Researcher: The target is an acyl carrier protein from Burkholderiales: MSNKERYDQVFEKCFSVQPGVLDEKFVYNCIPAWDSVGHMGLIAALEEEFDIMMDTEDIIEFGSYTVGIEKLKKYGVDISA

The starting antibody Fv is: VH: QVQLQQSGADLVRPGASVKLSCTASGFTVTDDPIHWVKQRPEQGLEWIGRIKLRYGKTKYAPKFQDKATLTADTSSNTAYLQLSSLTSEDTAVYYCGRGAILVSWGQGTTLTVSS VL: DIVMTQSQKLMSTSVGDRVSITCKASQIVYSEVAWYQQKPGQSPKPLIYLASTRYTGVPDRFTGSGSGTDFTLTINNVQSDDLADYFCLQNYKGLRTFGAGTKLELK

Structure prediction before any mutation:
């Protein structure tokens, strides 16, 4: 399973969404489930899936599906593959 | 500034156990995974495992599953590597490292296992 | 386990040369490869992550390339300070494995 599939599955599971909605428009608060509690759940799930621990600044700045792909690069995770 | 300070060189006998320490400054051990790496001249670098203290989770390379135990203590900001049933194969330099891509490394601890 | 193979154990070069150190993964690791430099008596220091991204403060003469299974660290305009061992590391899916290393020496 590719890293993109793994990344998408984390979002799908956390927010009960289909892959087709996961693009640059999928942002914090775009659905009720992605609020502050949902955000920390998402971060914890990504940290588990990719075996990382994100800095507080990166957690705060993780504002969308596409921003998250960029943030994971700092931790050696290549989602675009 | 981030720093990892490791315990001093140790000389131990076969069959014993040893606990090596790695004290963090400039960050808290709960905020980053702490990795341990073994280095021998002929074997190069070998990843032992890592601890994610915030989640109480450890992961080990299969070779070290029954040899190494990783722990950490928030109050002293220190990670530990315990090695059991020591043999001459455990003679090495042991490093701790921080972060998913090992961005910061301690200075290393030389362990000598000798009769 | 993913095996990382550095086929050259020792490379001799001259100041000003270009050197390419290779690393091959036993299975696809995409771009999740890092490179480390270790000088005698010192701990390893990061050079490259995500196959081609230089870590902060690493000189431009160090470049990384490759994806999938074949990776290269290239040192342009080799300096005497570049005498070291160079290791690749893969971090795909959480189990890390290092290459055996390539020692760079000057003629």

Where do they meet?

Modeller: The heavy chain faces the target's helical Glu47 and Glu48 and the loop from Asp51 to Asp55. The light chain also reaches Asp51, and covers the N-terminus and Lys73 to Asp78. Antibody residues are marked heavy or light and numbered sequentially along each chain; unmarked residues are the target's. However plausible, the structures and binding effects are predictions, not measurements.

Researcher: The best design so far serves as the template. What about phenylalanine in place of heavy Arg50, glutamate in place of heavy Tyr55 and leucine in place of light Tyr92?

Modeller: Heavy Arg50 salt-bridges Asp51, heavy Tyr55 packs against and hydrogen-bonds to Glu47, and light Tyr92 bonds to Met1's backbone. The round is predicted to impair binding severely, leaving no reliable pose. Losing a positive charge and adding a negative one probably suits this acidic patch poorly.

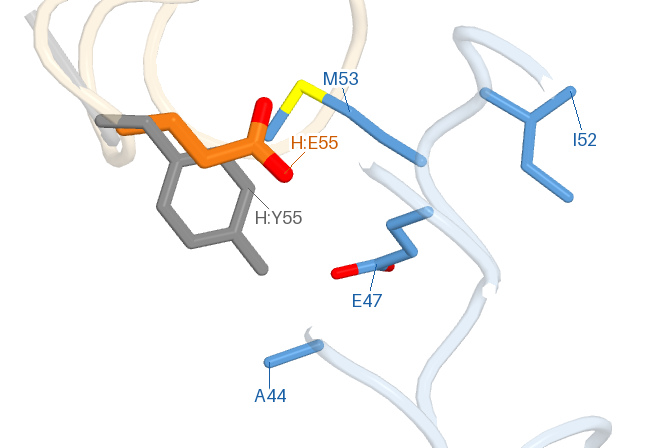
Glutamate in place of heavy Tyr55, overlaid on the earlier pose near Glu47 and Met53, with the old side chain gray, the new orange and target residues blue. Here and below, any dashes link polar atoms that lie close in one sampled model; a bond that most other predictions lack is treated as absent in the text.

Researcher: And arginine in place of light Lys93?

Modeller: The lysine rests against Arg6. Predicted binding is essentially unchanged, so the template stays. Arginine lies there too, presumably with a similar balance of packing and repulsion.

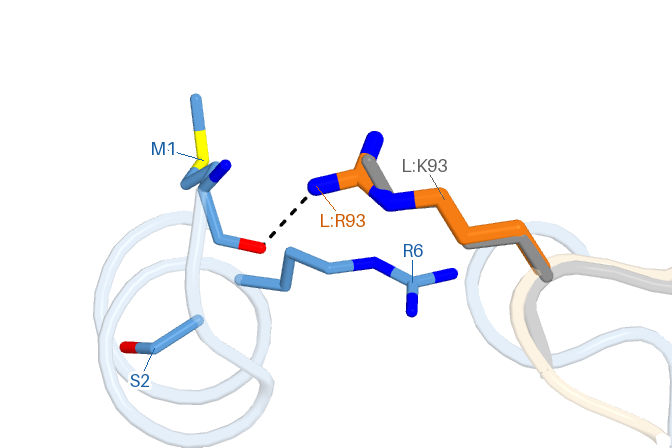
Arginine in place of light Lys93, with Met1, Ser2 and Arg6.

Researcher: Aspartate in place of light Tyr30?

Modeller: The ring packs against Ala81. The modelled interface holds about level, and the edit is not kept. Aspartate only grazes Asn3, suggesting the ring's contact is dispensable.

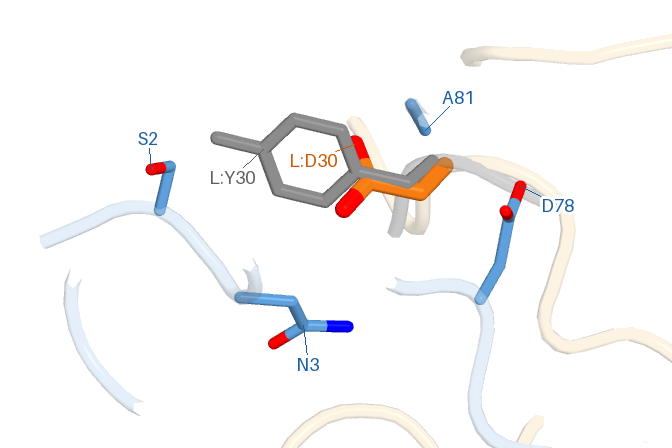
Aspartate in place of light Tyr30, near Asn3 and Ala81.

Researcher: How about serine in place of heavy Asp31, threonine in place of light Ser31 and arginine in place of light Tyr49?

Modeller: Heavy Asp31 brushes Met53, light Ser31 hydrogen-bonds to Asp78, and light Tyr49 leans on Lys74. Together the edits are predicted to diminish binding greatly. The pose is uncertain, though arginine might be repelled by Lys73 and Lys74.

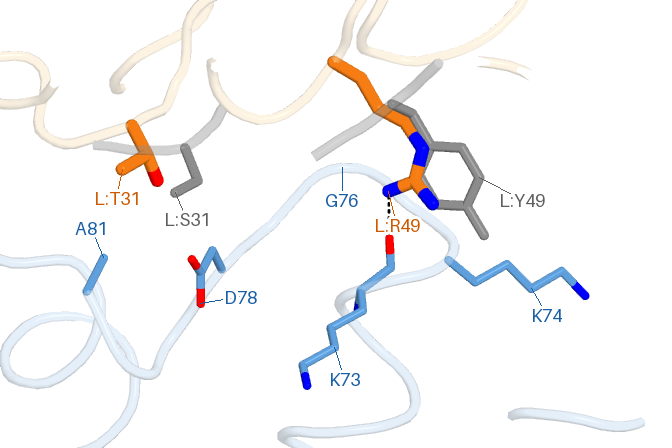
Arginine in place of light Tyr49 and threonine in place of light Ser31, with Lys73, Lys74 and Asp78.

Researcher: Glycine in place of heavy Pro33, proline in place of heavy Tyr55 and arginine in place of light Glu32?

Modeller: Heavy Pro33 touches Met53, and heavy Tyr55 holds Glu47. Light Glu32 hydrogen-bonds to Asn3 and Asp78's backbone while packing against Gly76 and Val77. The modelled interface deteriorates drastically, with no dependable pose. Both chains have contacts disturbed, so blame cannot be apportioned.

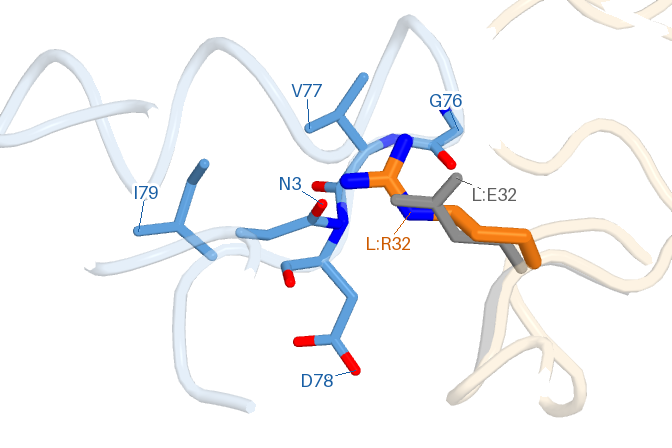
Arginine in place of light Glu32, overlaid on the earlier pose by Asn3, Val77 and Asp78.

Researcher: What of isoleucine in place of heavy Lys52, with tyrosine in place of light Glu32?

Modeller: That lysine salt-bridges Asp51, bonds to Glu47's backbone and lies against Met53; the glutamate links Asn3 with the loop around Val77. This pair is predicted to impair binding sharply. No trustworthy pose emerges, but isoleucine cannot supply the lysine's polar bonds, and tyrosine may be too bulky.

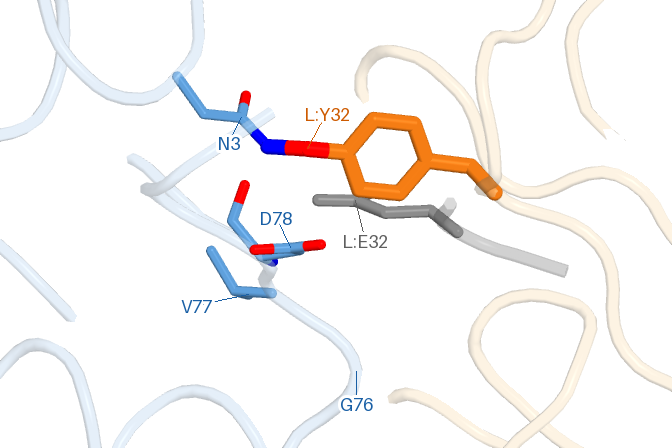
Tyrosine in place of light Glu32, beside Asn3, Gly76 and Val77.

Researcher: Aspartate in place of light Tyr49 and phenylalanine in place of light Leu50?

Modeller: The tyrosine meets Lys74, and the leucine nestles against Lys73 and Gly76 through Asp78. The modelled interface deteriorates badly, and its geometry is doubtful. A rigid ring may fit poorly where leucine sat, although the aspartate could be responsible.

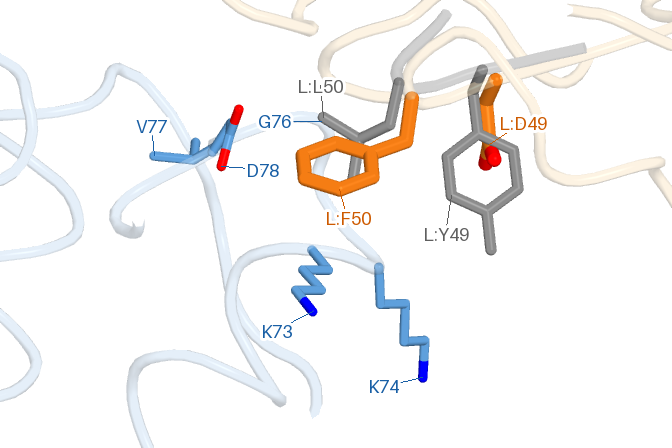
Phenylalanine in place of light Leu50 and aspartate in place of light Tyr49, along Lys73, Lys74 and Gly76 to Asp78.

Researcher: Isoleucine in place of heavy Pro33?

Modeller: Proline packs only against Met53. The edit is predicted to boost binding and enters the template. Isoleucine reaches Ile52 as well, while heavy Tyr55 gains Met53, and heavy Lys52 and light Arg96 bond to that loop's backbone. The longer hydrophobic side chain probably seats the loop better.

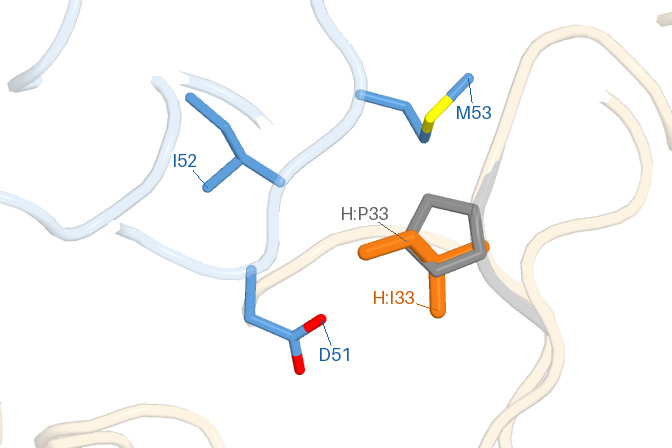
Isoleucine in place of heavy Pro33, with Asp51, Ile52 and Met53.

Researcher: Serine in place of heavy Asp32, asparagine in place of light Glu32 and serine in place of light Gly94?

Modeller: Heavy Asp32 skims Met53, light Glu32 engages Asn3 and Val77, and light Gly94 scarcely meets Asp51. The combination is predicted to diminish binding. Light Ser94 packs against Asp51, but the asparagine keeps Asn3 and loses Val77, which may be the cost.

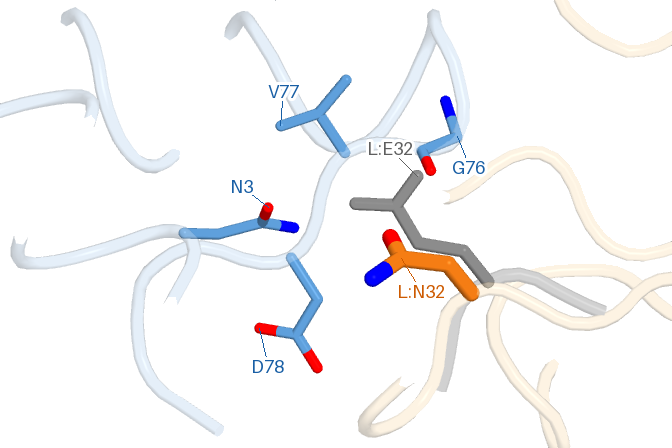
Asparagine in place of light Glu32, among Asn3, Gly76, Val77 and Asp78.

Researcher: And asparagine in place of light Glu32 alone?

Modeller: From the same Asn3 and Val77 contacts, the modelled interface deteriorates steeply. The Asn3 bond survives, but Val77 packing goes, as do light Asn91's bond to Gly76 and heavy Tyr55's packing against Glu47. Glutamate's length or charge seems important, and one or both serines apparently cushioned the previous round.

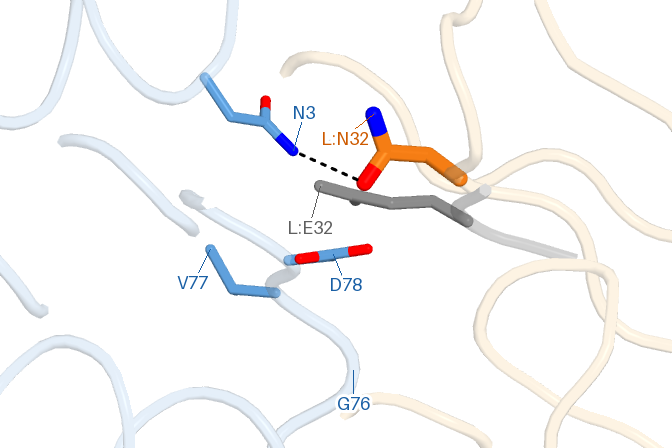
Asparagine in place of light Glu32, with Asn3 and Val77.

Researcher: Valine in place of heavy Tyr55, lysine in place of light Tyr30 and phenylalanine in place of light Lys93?

Modeller: Heavy Tyr55 engages Glu47 and Met53, light Tyr30 touches Ser2 and Ala81, and light Lys93 now hardly reaches Arg6. These edits are predicted to impair binding greatly. Phenylalanine packs against Arg6, but neither valine nor lysine keeps a stable contact. Since light Tyr30 was replaceable earlier, losing heavy Tyr55 is the likelier cause.

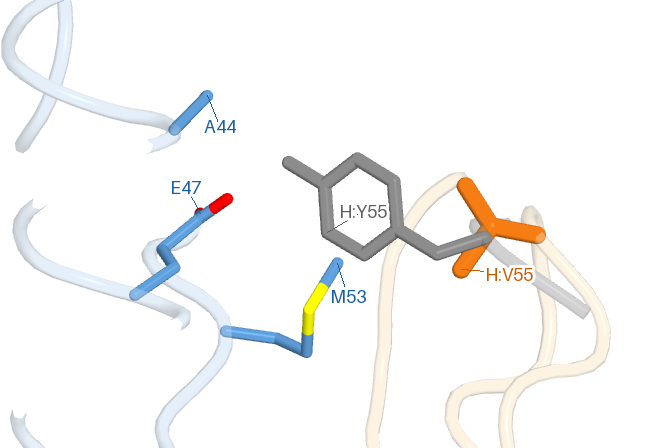
Valine in place of heavy Tyr55, near Ala44, Glu47 and Met53.

Researcher: Proline in place of heavy Ile33, with tyrosine in place of light Asn91?

Modeller: The isoleucine covers Ile52 and Met53; the asparagine hydrogen-bonds to Gly76's backbone. The modelled interface deteriorates substantially. Tyrosine retains a bond to Gly76, but proline gives up Ile52, and heavy Ala100 loses Ile52 and Tyr75. Undoing the earlier gain probably contributes, and the new ring may shift the fit.

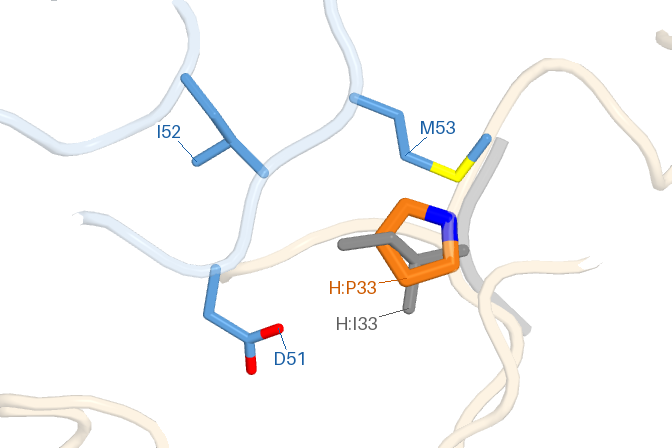
Proline in place of heavy Ile33, beside Ile52 and Met53.

Researcher: Aspartate in place of light Glu32?

Modeller: Glutamate spans Asn3 and Val77 here. Shortening it is predicted to diminish binding, though less than asparagine does. Aspartate likewise keeps Asn3 and misses Val77, suggesting that charge helps but reach matters too.

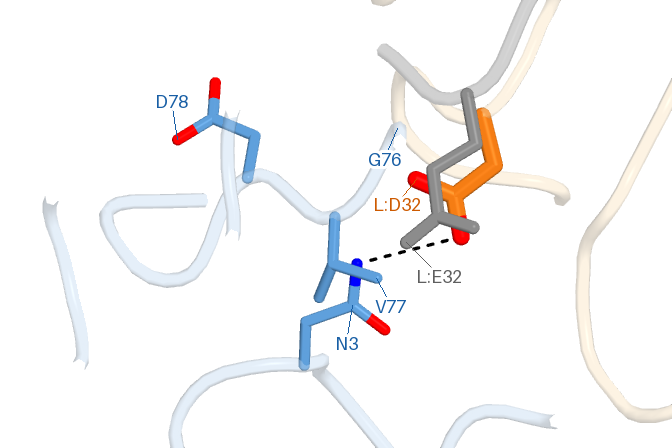
Aspartate in place of light Glu32, with Asn3, Val77 and Asp78.

Researcher: Histidine in place of light Tyr30, serine in place of light Tyr49 and histidine in place of light Arg96?

Modeller: Light Tyr30 meets Ser2 and Ala81, light Tyr49 grazes Lys73 and Lys74, and light Arg96 grips Asp51 by side chain and backbone. The round is predicted to impair binding. None of the replacements makes lasting contact. Heavy Lys59 picks up a salt bridge to Asp51, apparently without making up for the arginine.

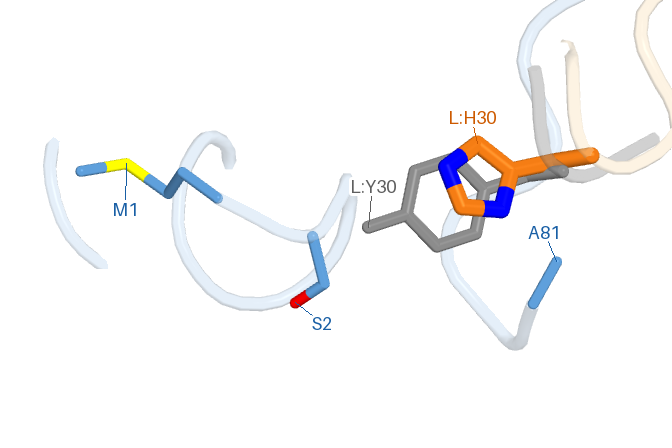
Histidine in place of light Tyr30, near Met1, Ser2 and Ala81.

Researcher: Phenylalanine in place of heavy Thr30, serine in place of heavy Asp32 and methionine in place of heavy Ile33?

Modeller: The first two only skirt Met53, while the isoleucine packs against Ile52 and Met53. The modelled interface improves, and all three join the template. Methionine also reaches Asp51, heavy Arg54 salt-bridges Glu47, and heavy Arg98 salt-bridges Asp55. Removing heavy Asp32, which started near Asp55, may ease repulsion, but no edit is isolated.

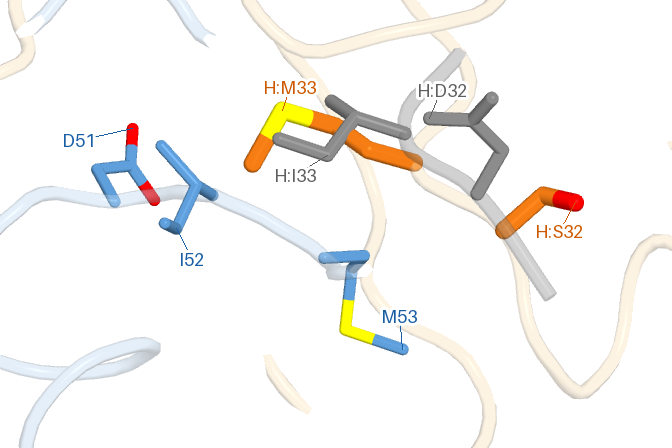
Methionine in place of heavy Ile33 and serine in place of heavy Asp32, with Asp51, Ile52 and Met53.

Researcher: Isoleucine in place of heavy Met33, plus serine in place of light Gly94?

Modeller: The methionine lies along Asp51 to Met53, and the glycine is marginal to Asp51. The pair is predicted to improve binding and carries forward. Isoleucine keeps Asp51 and Met53, while serine packs against and hydrogen-bonds to Asp51. That added hydroxyl is a plausible reason, though isoleucine may share the credit.

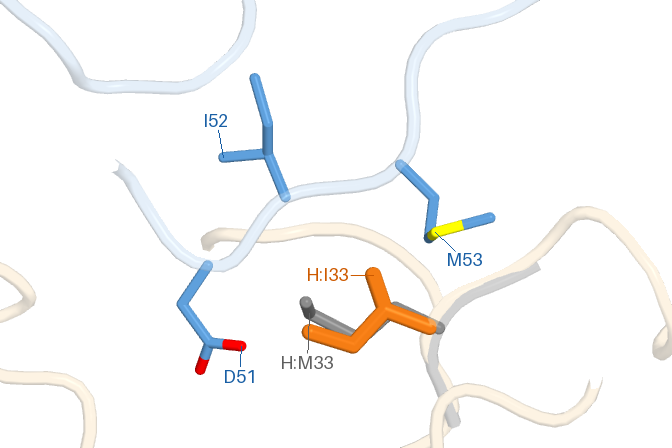
Isoleucine in place of heavy Met33, by Asp51, Ile52 and Met53.

Researcher: Proline in place of heavy Ser32, tryptophan in place of heavy Tyr55 and tryptophan in place of light Arg96?

Modeller: Heavy Ser32 brushes Met53, heavy Tyr55 fits against Ala44, Glu47 and Met53, and light Arg96 secures Asp51. The edits are predicted to diminish binding severely, and no convincing pose remains. The tryptophans remove a hydroxyl and a positive charge that served acidic residues, and may crowd the site.

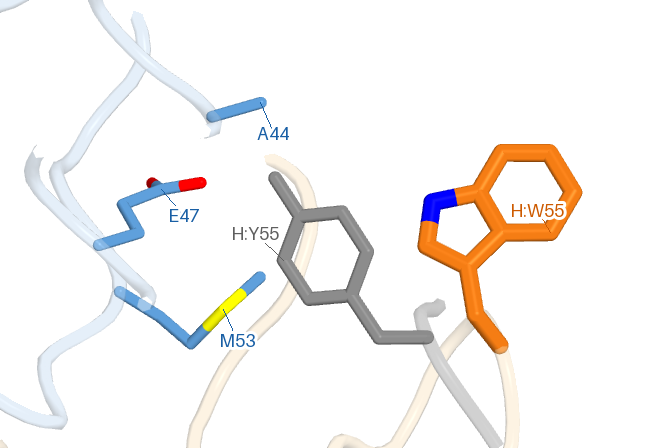
Tryptophan in place of heavy Tyr55, overlaid on the earlier pose near Ala44, Glu47 and Met53.

Researcher: Glutamine in place of light Leu50?

Modeller: Leucine packs against Lys73, Gly76 and Asp78. The modelled interface deteriorates. Glutamine keeps those neighbours and adds a hydrogen bond to Val77's backbone, so the contacts don't explain the loss. Burying a polar amide may cost more than the bond returns.

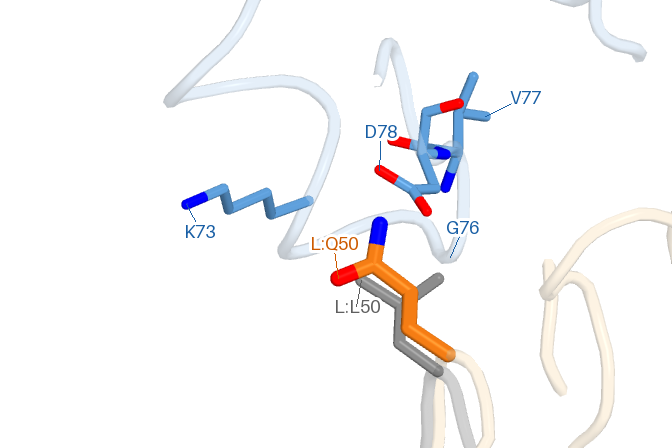
Glutamine in place of light Leu50, with Lys73, Gly76, Val77 and Asp78.

Researcher: Which design is best overall?

Modeller: The template carrying heavy Phe30, heavy Ser32, heavy Ile33 and light Ser94. It is predicted to improve binding greatly over the start, with a confidently modelled interface: VH: QVQLQQSGADLVRPGASVKLSCTASGFTVFDSIIHWVKQRPEQGLEWIGRIKLRYGKTKYAPKFQDKATLTADTSSNTAYLQLSSLTSEDTAVYYCGRGAILVSWGQGTTLTVSS VL: DIVMTQSQKLMSTSVGDRVSITCKASQIVYSEVAWYQQKPGQSPKPLIYLASTRYTGVPDRFTGSGSGTDFTLTINNVQSDDLADYFCLQNYKSLRTFGAGTKLELK

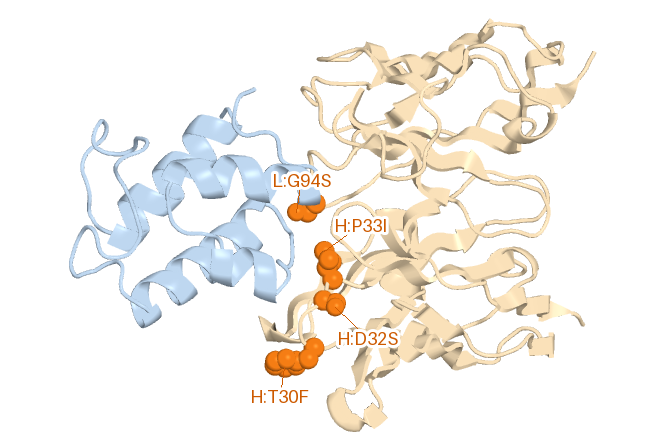
The final complex, target pale blue and antibody pale orange, with side chains that differ from the start as orange spheres.

Researcher: What does this target want from a binder?

Modeller: The predictions favor positive charges and hydrogen-bond donors around its acidic residues. Heavy Arg50, heavy Lys52, light Arg96 and light Ser94 converge on Asp51, while heavy Arg54, heavy Lys57 and heavy Arg98 pair with Glu47, Glu48 and Asp55 respectively. Around Met53 they favor a hydrophobic side chain such as isoleucine at heavy 33, and tyrosine at heavy 55, which also bonds to Glu47.

Towards Asn3 and the Gly76 loop, they favor full-length glutamate at light 32, leucine at light 50 and a backbone hydrogen bond from light Asn91. Light 30 and light 93 show some tolerance.

They disfavor shortening light Glu32, making light Leu50 polar and having proline at heavy 33. Replacing heavy Tyr55 or the basic residues around Asp51 also looks costly, although that evidence comes only from combined edits.